# Nanobody design against a plant O-methyltransferase dimerisation domain-containing protein

Target, from lamiids: MGPSANIQLPTQAEEERNCTYAMQLMSSSVLPVVLHSTIQLDVFEILAKDKATKLSALEIVSHMPNCKNPDAATMLDRMLYVLASYSLLDCSVVKEENGVMKRVYVLGTM

Starting nanobody, numbered sequentially along the chain: EVQLVESGGGVVQPGGSLRLSCVASRITVSTYNMAWYRQTPGNQRDWLATIQSDGNPYYADSVKGRFTVSRDNAKNTVYLQMNSLRPEDTALYYCRDYYNDYWGQGTLVTVSS

The predicted pose of the binder on its target:
């Protein structure tokens, strides 16, 4: 009389994976636009300069020429996260001394 | 050859202040984005602040509100004013010309009671 898990149940994890996959399919037309924009902003060149170092969106923006948009780091972080969801970048979360979590990025291995 | 020379490091008590200087030769500091980093033994360099060629400053969240980056074009010098220093700020501090990828030798800051 073991559990009937092998026959009857959808796990919550399986439901979450299915939802995640559907969201990725719905957003797949976003990737070409995000990739084009990140190339135009020289983001990959900035990441390649310090290949072993993971950079936050804020640090990346600080190195961009002629960047005057005060929301640039927030907008870039959204773009980088999309690229990471497609494995074009590796994303990690680091904890700062004040306990705040931030995302950092490095070029993927391809 | 470009040289960046940091100075102004030293020993200070917690809550104290220091001003670091980075004097450049063979480049004009207002032409390039100039940045400050720090490093503790066994760790990678951490970015702290950048002053862009147009004078626009950026700060890592860990130092925002405590550190100020500035520039004196007549002296070809970039500054880092560090206030409210904490023991965690103890590190070797470096100046960088980001575009040309030149680094200084570093200046040591020690925050201890």
């Amino acid at each position: 009389m073991g559990p009937s898990a092998n026959i009857q149940l959808p796990t919550q994890a399986e439901e979450e994976r299915n939802c995640t996959y559907a969201m990725q399919l719905m957003s797949s037309s976003v990737l070409p636009v995000v990739l084009h924009s990140t190339i135009q902003l020289d983001v990959f060149e900035i990441l390649a300069k310090d290949k072993a170092t993971k950079l936050s969106a804020l640090e990346i923006v600080s190195h961009m020429p002629n960047c005057k948009n005060p929301d640039a780091a927030t907008m870039l972080d959204r773009m980088l996260y999309v690229l990471a969801s497609y494995s074009l970048l590796d994303c990690s979360v680091v904890k700062e001394e004040n306990g705040v979590m931030k995302r950092v990025y490095v070029l993927g291995t391809m | 050859e470009v040289q960046l020379v940091e100075s102004g490091g030293g020993v200070v008590q917690p809550g104290g202040s220091l001003r670091l200087s980075c004097v450049a030769s063979r480049i004009t500091v207002s032409t390039y984005n100039m940045a400050w980093y720090r490093q503790t033994p066994g760790n990678q360099r951490d970015w702290l602040a950048t002053i862009q060629s147009d004078g626009n400053p950026y700060y890592a969240d860990s130092v925002k509100g405590r550190f100020t980056v500035s520039r004196d074009n007549a002296k070809n010098t970039v500054y880092l004013q560090m206030n409210s220093l904490r023991p965690e700020d103890t590190a070797l501090y470096y100046c960088r010309d980001y575009y040309n990828d030149y680094w200084g030798q570093g200046t040591l800051v020690t925050v201890s009671s």

All structures and binding effects described here were computed, not measured.

## 1. R96V

R96V raised predicted affinity, and this candidate became the working design. In the binder's CDR3, R96 had formed a salt bridge with target D50, whereas valine made no lasting contact. Elsewhere, binder Y37 gained a hydrogen bond and packing with target E59, N33 bonded to the backbone of target M64, and Y58 lost its bond to the backbone of target C67. Removing the long arginine may have let the surfaces settle together differently.

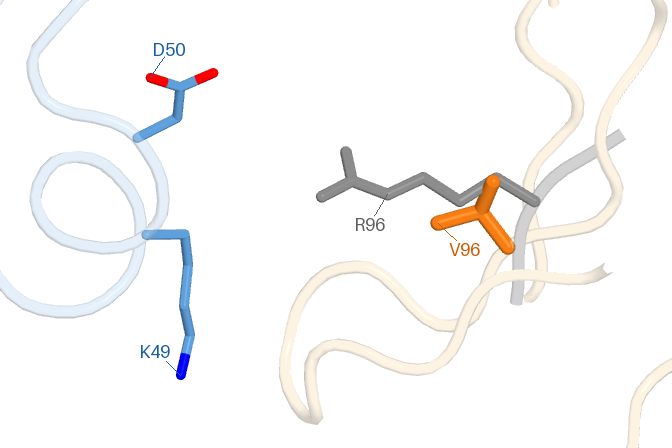
R96V near target K49 and D50, with the old side chain gray, the new one orange and target residues blue. In every panel, a dashed line is a polar contact in that particular model; some don't hold up in repeat predictions, and the text doesn't count them.

## 2. Y98R

With Y98R, the binder was far less likely to bind, by the model, and the swap was dropped. The CDR3 tyrosine had packed against target I46, K49, L55 and H63, but with arginine no reliable complex emerged. A flexible, positive side chain probably suits this partly hydrophobic patch poorly, especially beside the target's lysine.

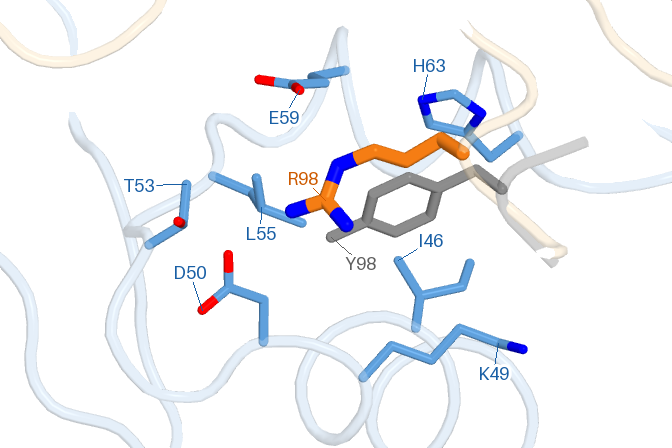
Y98R with target I46, K49, D50, T53, L55, E59 and H63.

## 3. N33I, A35L, Y99D

Together, N33I, A35L and Y99D underperformed badly in silico and were discarded. In CDR1, N33 had hydrogen-bonded to the target backbone at S62, H63 and M64, while A35 grazed H63. In CDR3, Y99 had hydrogen-bonded to target D42 and E45, packed against them and I46, and bonded through its backbone to K49. Aspartate could be repelled by those acidic residues, but the candidate had no dependable placement and no swap could be singled out.

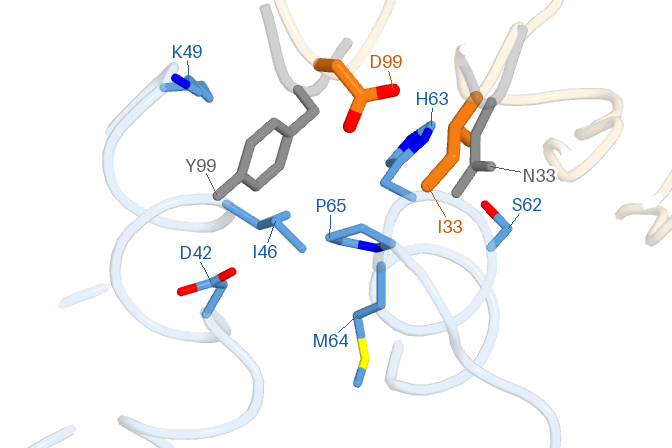
Y99D and N33I overlaid on the earlier pose, with target D42, I46, K49 and S62 to P65.

## 4. T50I, Y58F

Predicted affinity fell sharply with T50I and Y58F, so the working design stood. Both sit in CDR2, where T50 had hydrogen-bonded to and packed against target S62, and Y58 had rested on target L58, V61 and S62. The candidate's binding position was uncertain. Each swap removed a hydroxyl, but only the threonine's had a steady target partner, making T50I the likelier cause.

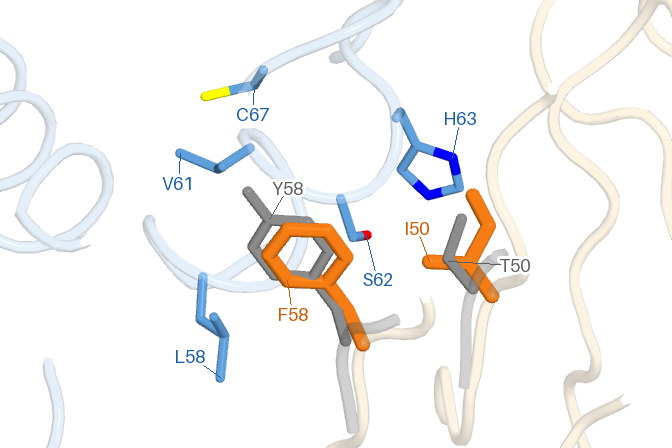
Y58F and T50I with target L58, V61, S62, H63 and C67.

## 5. N33P, Y58L, Y59R

N33P, Y58L and Y59R left predicted affinity about level and were not adopted. Proline exchanged N33's hydrogen bonds for packing on target H63 and P65, and binder Y32 also reached P65. The new leucine still covered target V61 and S62 but not L58, which binder position 59 only brushed before and after. Binder Q52 lost its bonds to the target backbone at S62 and M64, and Y99 its packing on target E45. New packing may have offset these losses.

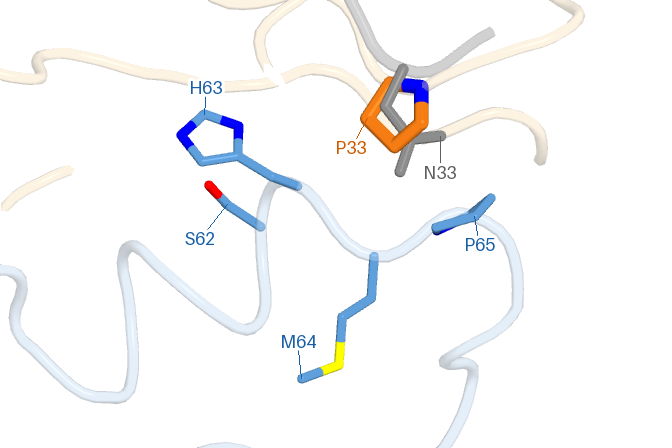
N33P beside target S62, H63, M64 and P65.

## 6. Y58P

Y58P was expected to hurt binding severely and was rejected. The tyrosine had lain against target L58, V61 and S62, and the model could not place the proline version with confidence. Proline offers little reach and constrains the backbone, so it may have both uncovered this patch and distorted CDR2.

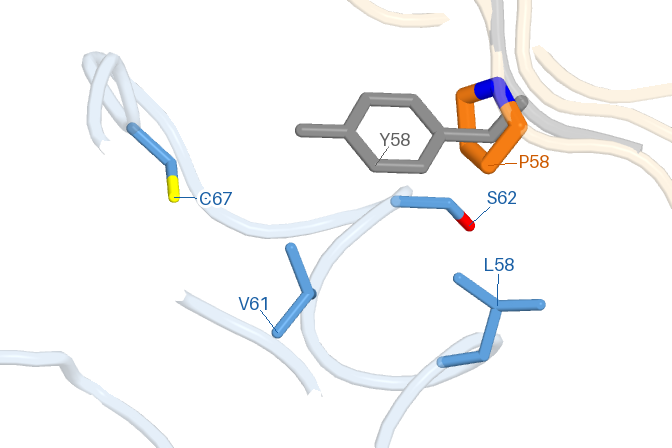
Y58P overlaid on the earlier pose, with target L58, V61, S62 and C67.

## 7. Y99N

Y99N caused a large drop in predicted affinity and was set aside. Tyrosine had reached target D42, E45 and I46, while asparagine yielded no credible complex. Asparagine can also form hydrogen bonds, so the cost may lie in losing a bulky, largely nonpolar side chain.

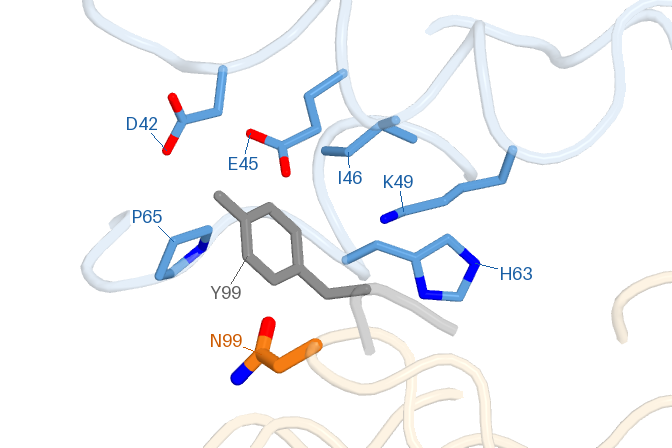
Y99N overlaid on the earlier pose, with target D42, E45, I46, K49, H63 and P65.

## 8. Y58T, Y98N, Y99L

The candidate carrying Y58T, Y98N and Y99L fared far worse in silico and went no further. It removed aromatic rings from the target's L58/V61 patch, its I46/H63 patch and the area around D42 and E45 all at once. With no trustworthy pose, the loss could not be divided among the swaps.

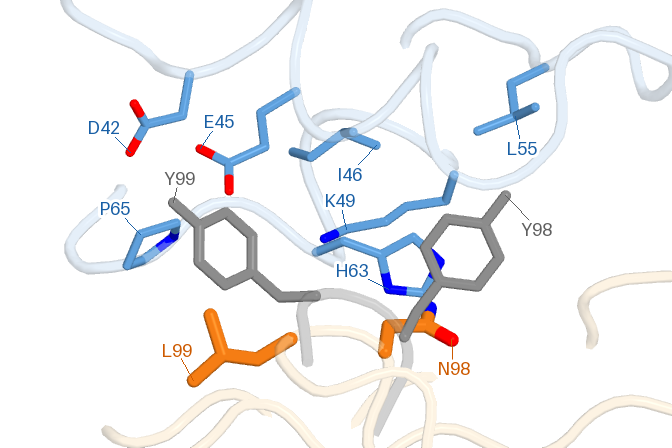
Y99L and Y98N overlaid on the earlier pose, with target D42, E45, I46, K49, L55, H63 and P65.

## 9. N33Y, Y98I

Pairing N33Y with Y98I made binding much less likely, by the model, and neither was kept. No convincing complex formed. Tyrosine may be too large where N33 met the target backbone, and branched isoleucine may not reproduce Y98's flat packing against target H63 and its neighbors.

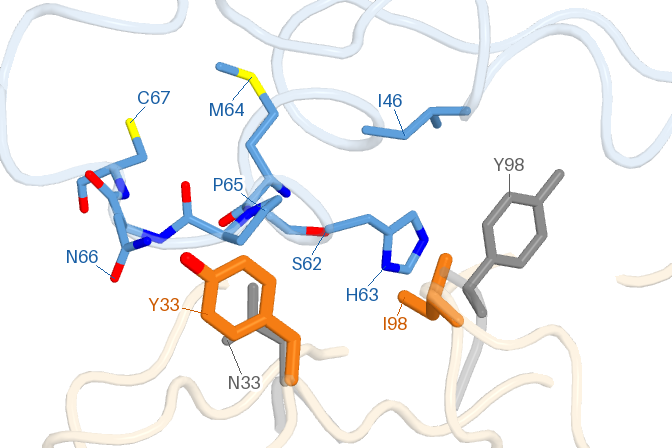
Y98I and N33Y overlaid on the earlier pose, with target I46 and S62 to C67.

## 10. P57L, Y98M, Y99D

P57L, Y98M and Y99D were expected to do great harm together, leaving the working design in place. P57 in CDR2 had no regular target partner, whereas both tyrosines had packed around target I46. Their replacement is the more plausible cause, although the model offered no firm pose to confirm it.

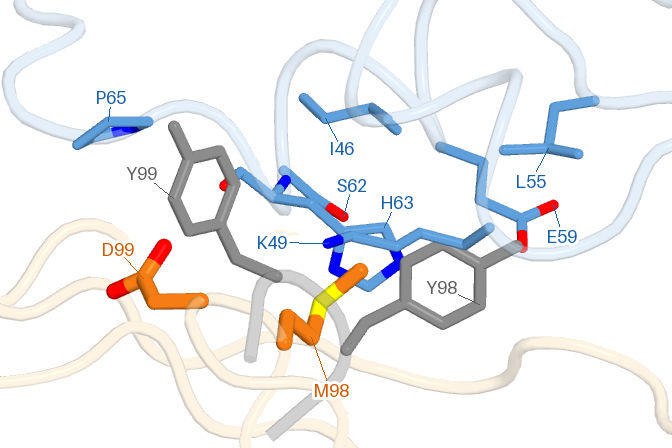
Y98M and Y99D overlaid on the earlier pose, with target I46, K49, L55, E59, S62, H63 and P65.

## 11. N33W, Y58V, Y98N

Predicted affinity plunged with N33W, Y58V and Y98N, and the set was abandoned. A large ring replaced the asparagine that had bonded to the backbone of target S62 to M64, while both packing tyrosines shrank. Crowding or lost packing could explain the absence of a well-defined complex.

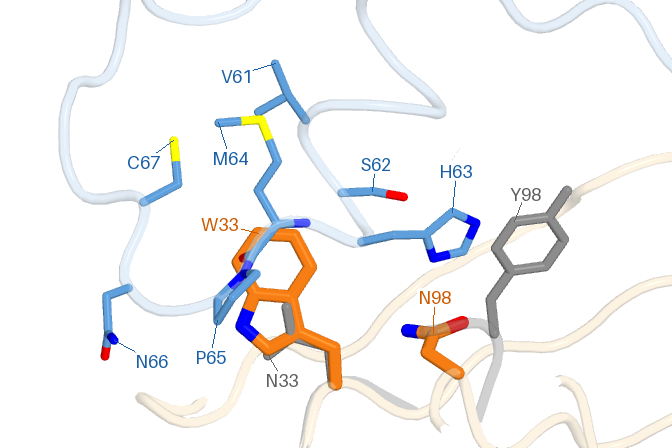
Y98N and N33W overlaid on the earlier pose, with target V61 to C67.

## 12. N33H, T50L, Q52L

The combination of N33H, T50L and Q52L underperformed by a wide margin in silico and was not retained. All the original residues had hydrogen-bonded to target S62, and Q52 in CDR2 had also reached the backbone of V61 and M64. Leucine side chains cannot supply such bonds, which may be why the model found no secure placement.

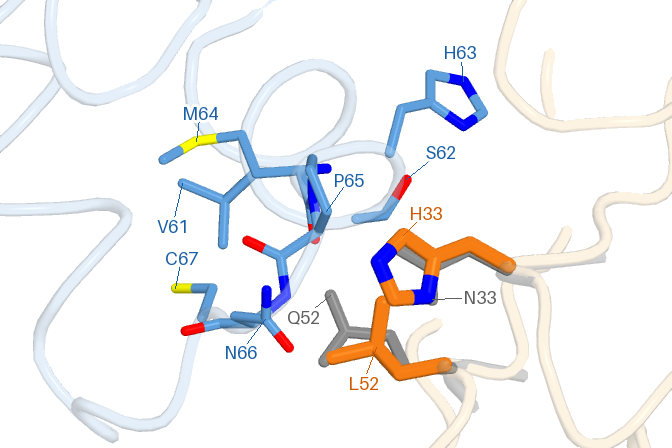
N33H and Q52L overlaid on the earlier pose, with target V61 to C67.

## 13. A35D, T50F

A35D with T50F lowered predicted affinity and was passed over. Aspartate gained a hydrogen bond to target S62, while phenylalanine lost the threonine's bond to it and packed on V61 and S62. Binder N33 and Y37 lost contacts with target H63, and Q52 traded the backbone of target V61 for that of C67. Other gains, including a salt bridge from binder R86 to target E97, apparently did not compensate.

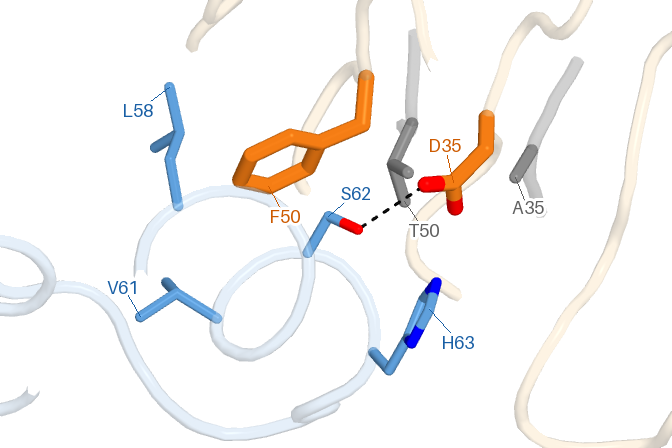
T50F and A35D with target L58, V61, S62 and H63.

## 14. Y58F, Y99L

Y58F and Y99L outperformed the working design in silico, and both were carried forward. Phenylalanine kept the packing on target V61 and S62, though not L58. Leucine kept the backbone bond to target K49 but gave up the contacts with D42, E45 and I46, which were evidently dispensable here. Binder Y98 gained a hydrogen bond to the backbone of target I46 and stopped packing on L55. The contacts do not clearly explain the gain, and neither swap was tested alone.

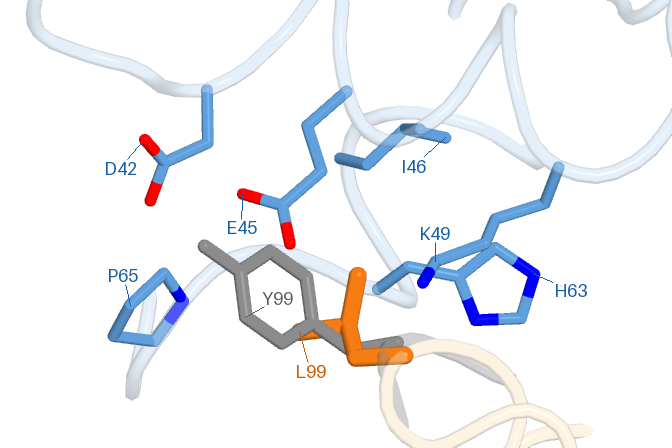
Y99L with target D42, E45, I46, K49, H63 and P65.

## 15. V29I, Y32D, A35T

Predicted affinity rose with the CDR1 swaps V29I, Y32D and A35T, which joined the working design. Positions 29 and 32 had no persistent target contact before or after. T35 packed against target H63, which alanine had only skimmed. Binder framework residue R45 gained a salt bridge to target D50 and packing on T53, while Y37 lost its packing on H63 and Q52 its bond to the backbone of target V61. Threonine may fill a small gap, but its contribution was not isolated.

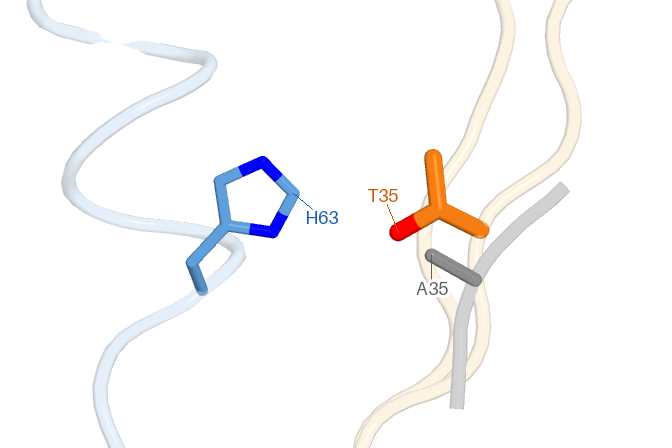
A35T beside target H63.

## 16. Y98S

Y98S left the binder much less likely to bind, by the model, and was not taken up. Tyrosine had packed against target I46, K49 and H63 and hydrogen-bonded to the I46 backbone. The serine version could not be positioned reliably, suggesting that a hydroxyl is of little use without the ring's reach and surface.

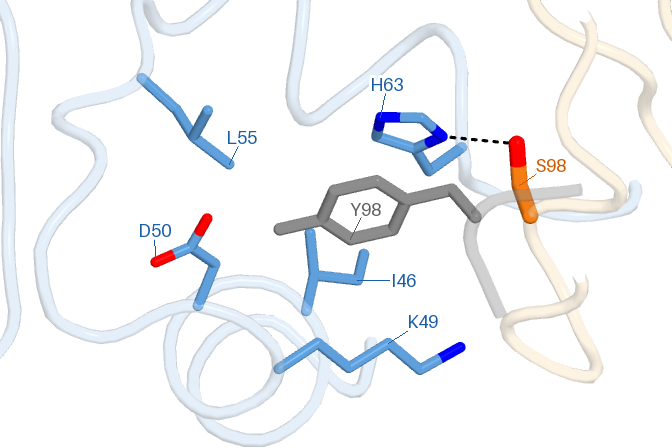
Y98S with target I46, K49, D50, L55 and H63.

## What the predictions favor

The best design was candidate 15, carrying V29I, Y32D, A35T, Y58F, R96V and Y99L. It far outperformed the starting nanobody in silico and had a confidently modelled interface.

Final sequence: EVQLVESGGGVVQPGGSLRLSCVASRITISTDNMTWYRQTPGNQRDWLATIQSDGNPFYADSVKGRFTVSRDNAKNTVYLQMNSLRPEDTALYYCVDYLNDYWGQGTLVTVSS

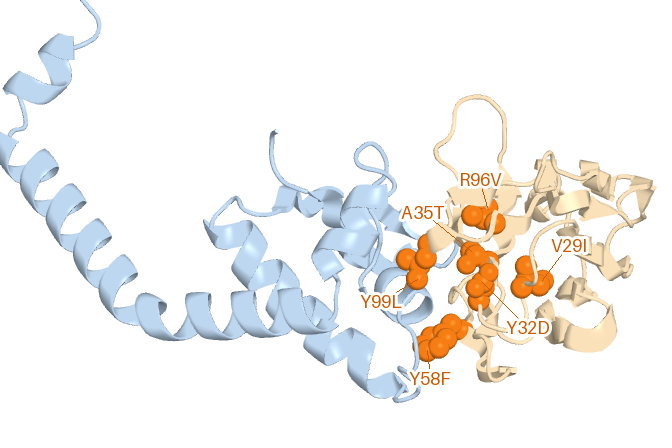
The final complex, with the target pale blue, the binder pale orange and side chains differing from the start as orange spheres.

The predictions favor tyrosine at binder position 98, against target I46, K49 and H63. Every candidate replacing it fared far worse, including the single swaps to arginine and serine. Beside it, leucine or tyrosine suited position 99, whose backbone bonds to target K49.

Around target S62 to M64, the model favors hydrogen bonding from binder N33, T50 and Q52, with a modest side chain such as T35 against H63. Proline at 33 was tolerated in one combination. The target's L58/V61/S62 patch suits nonpolar cover from binder F58 and framework W47. At the edges, binder Y37 meets target E59, while R45 and D54 form salt bridges with target D50 and K68, respectively. Binder D61 remains near the like-charged target E96, and no swap tested that pairing.

The predictions argue against proline at binder position 58, asparagine at 99 and arginine at 96, despite its salt bridge. Bulky residues at 33, larger hydrophobic ones at 50 and aspartate at 99 also look unfavorable, although they appeared only alongside other swaps.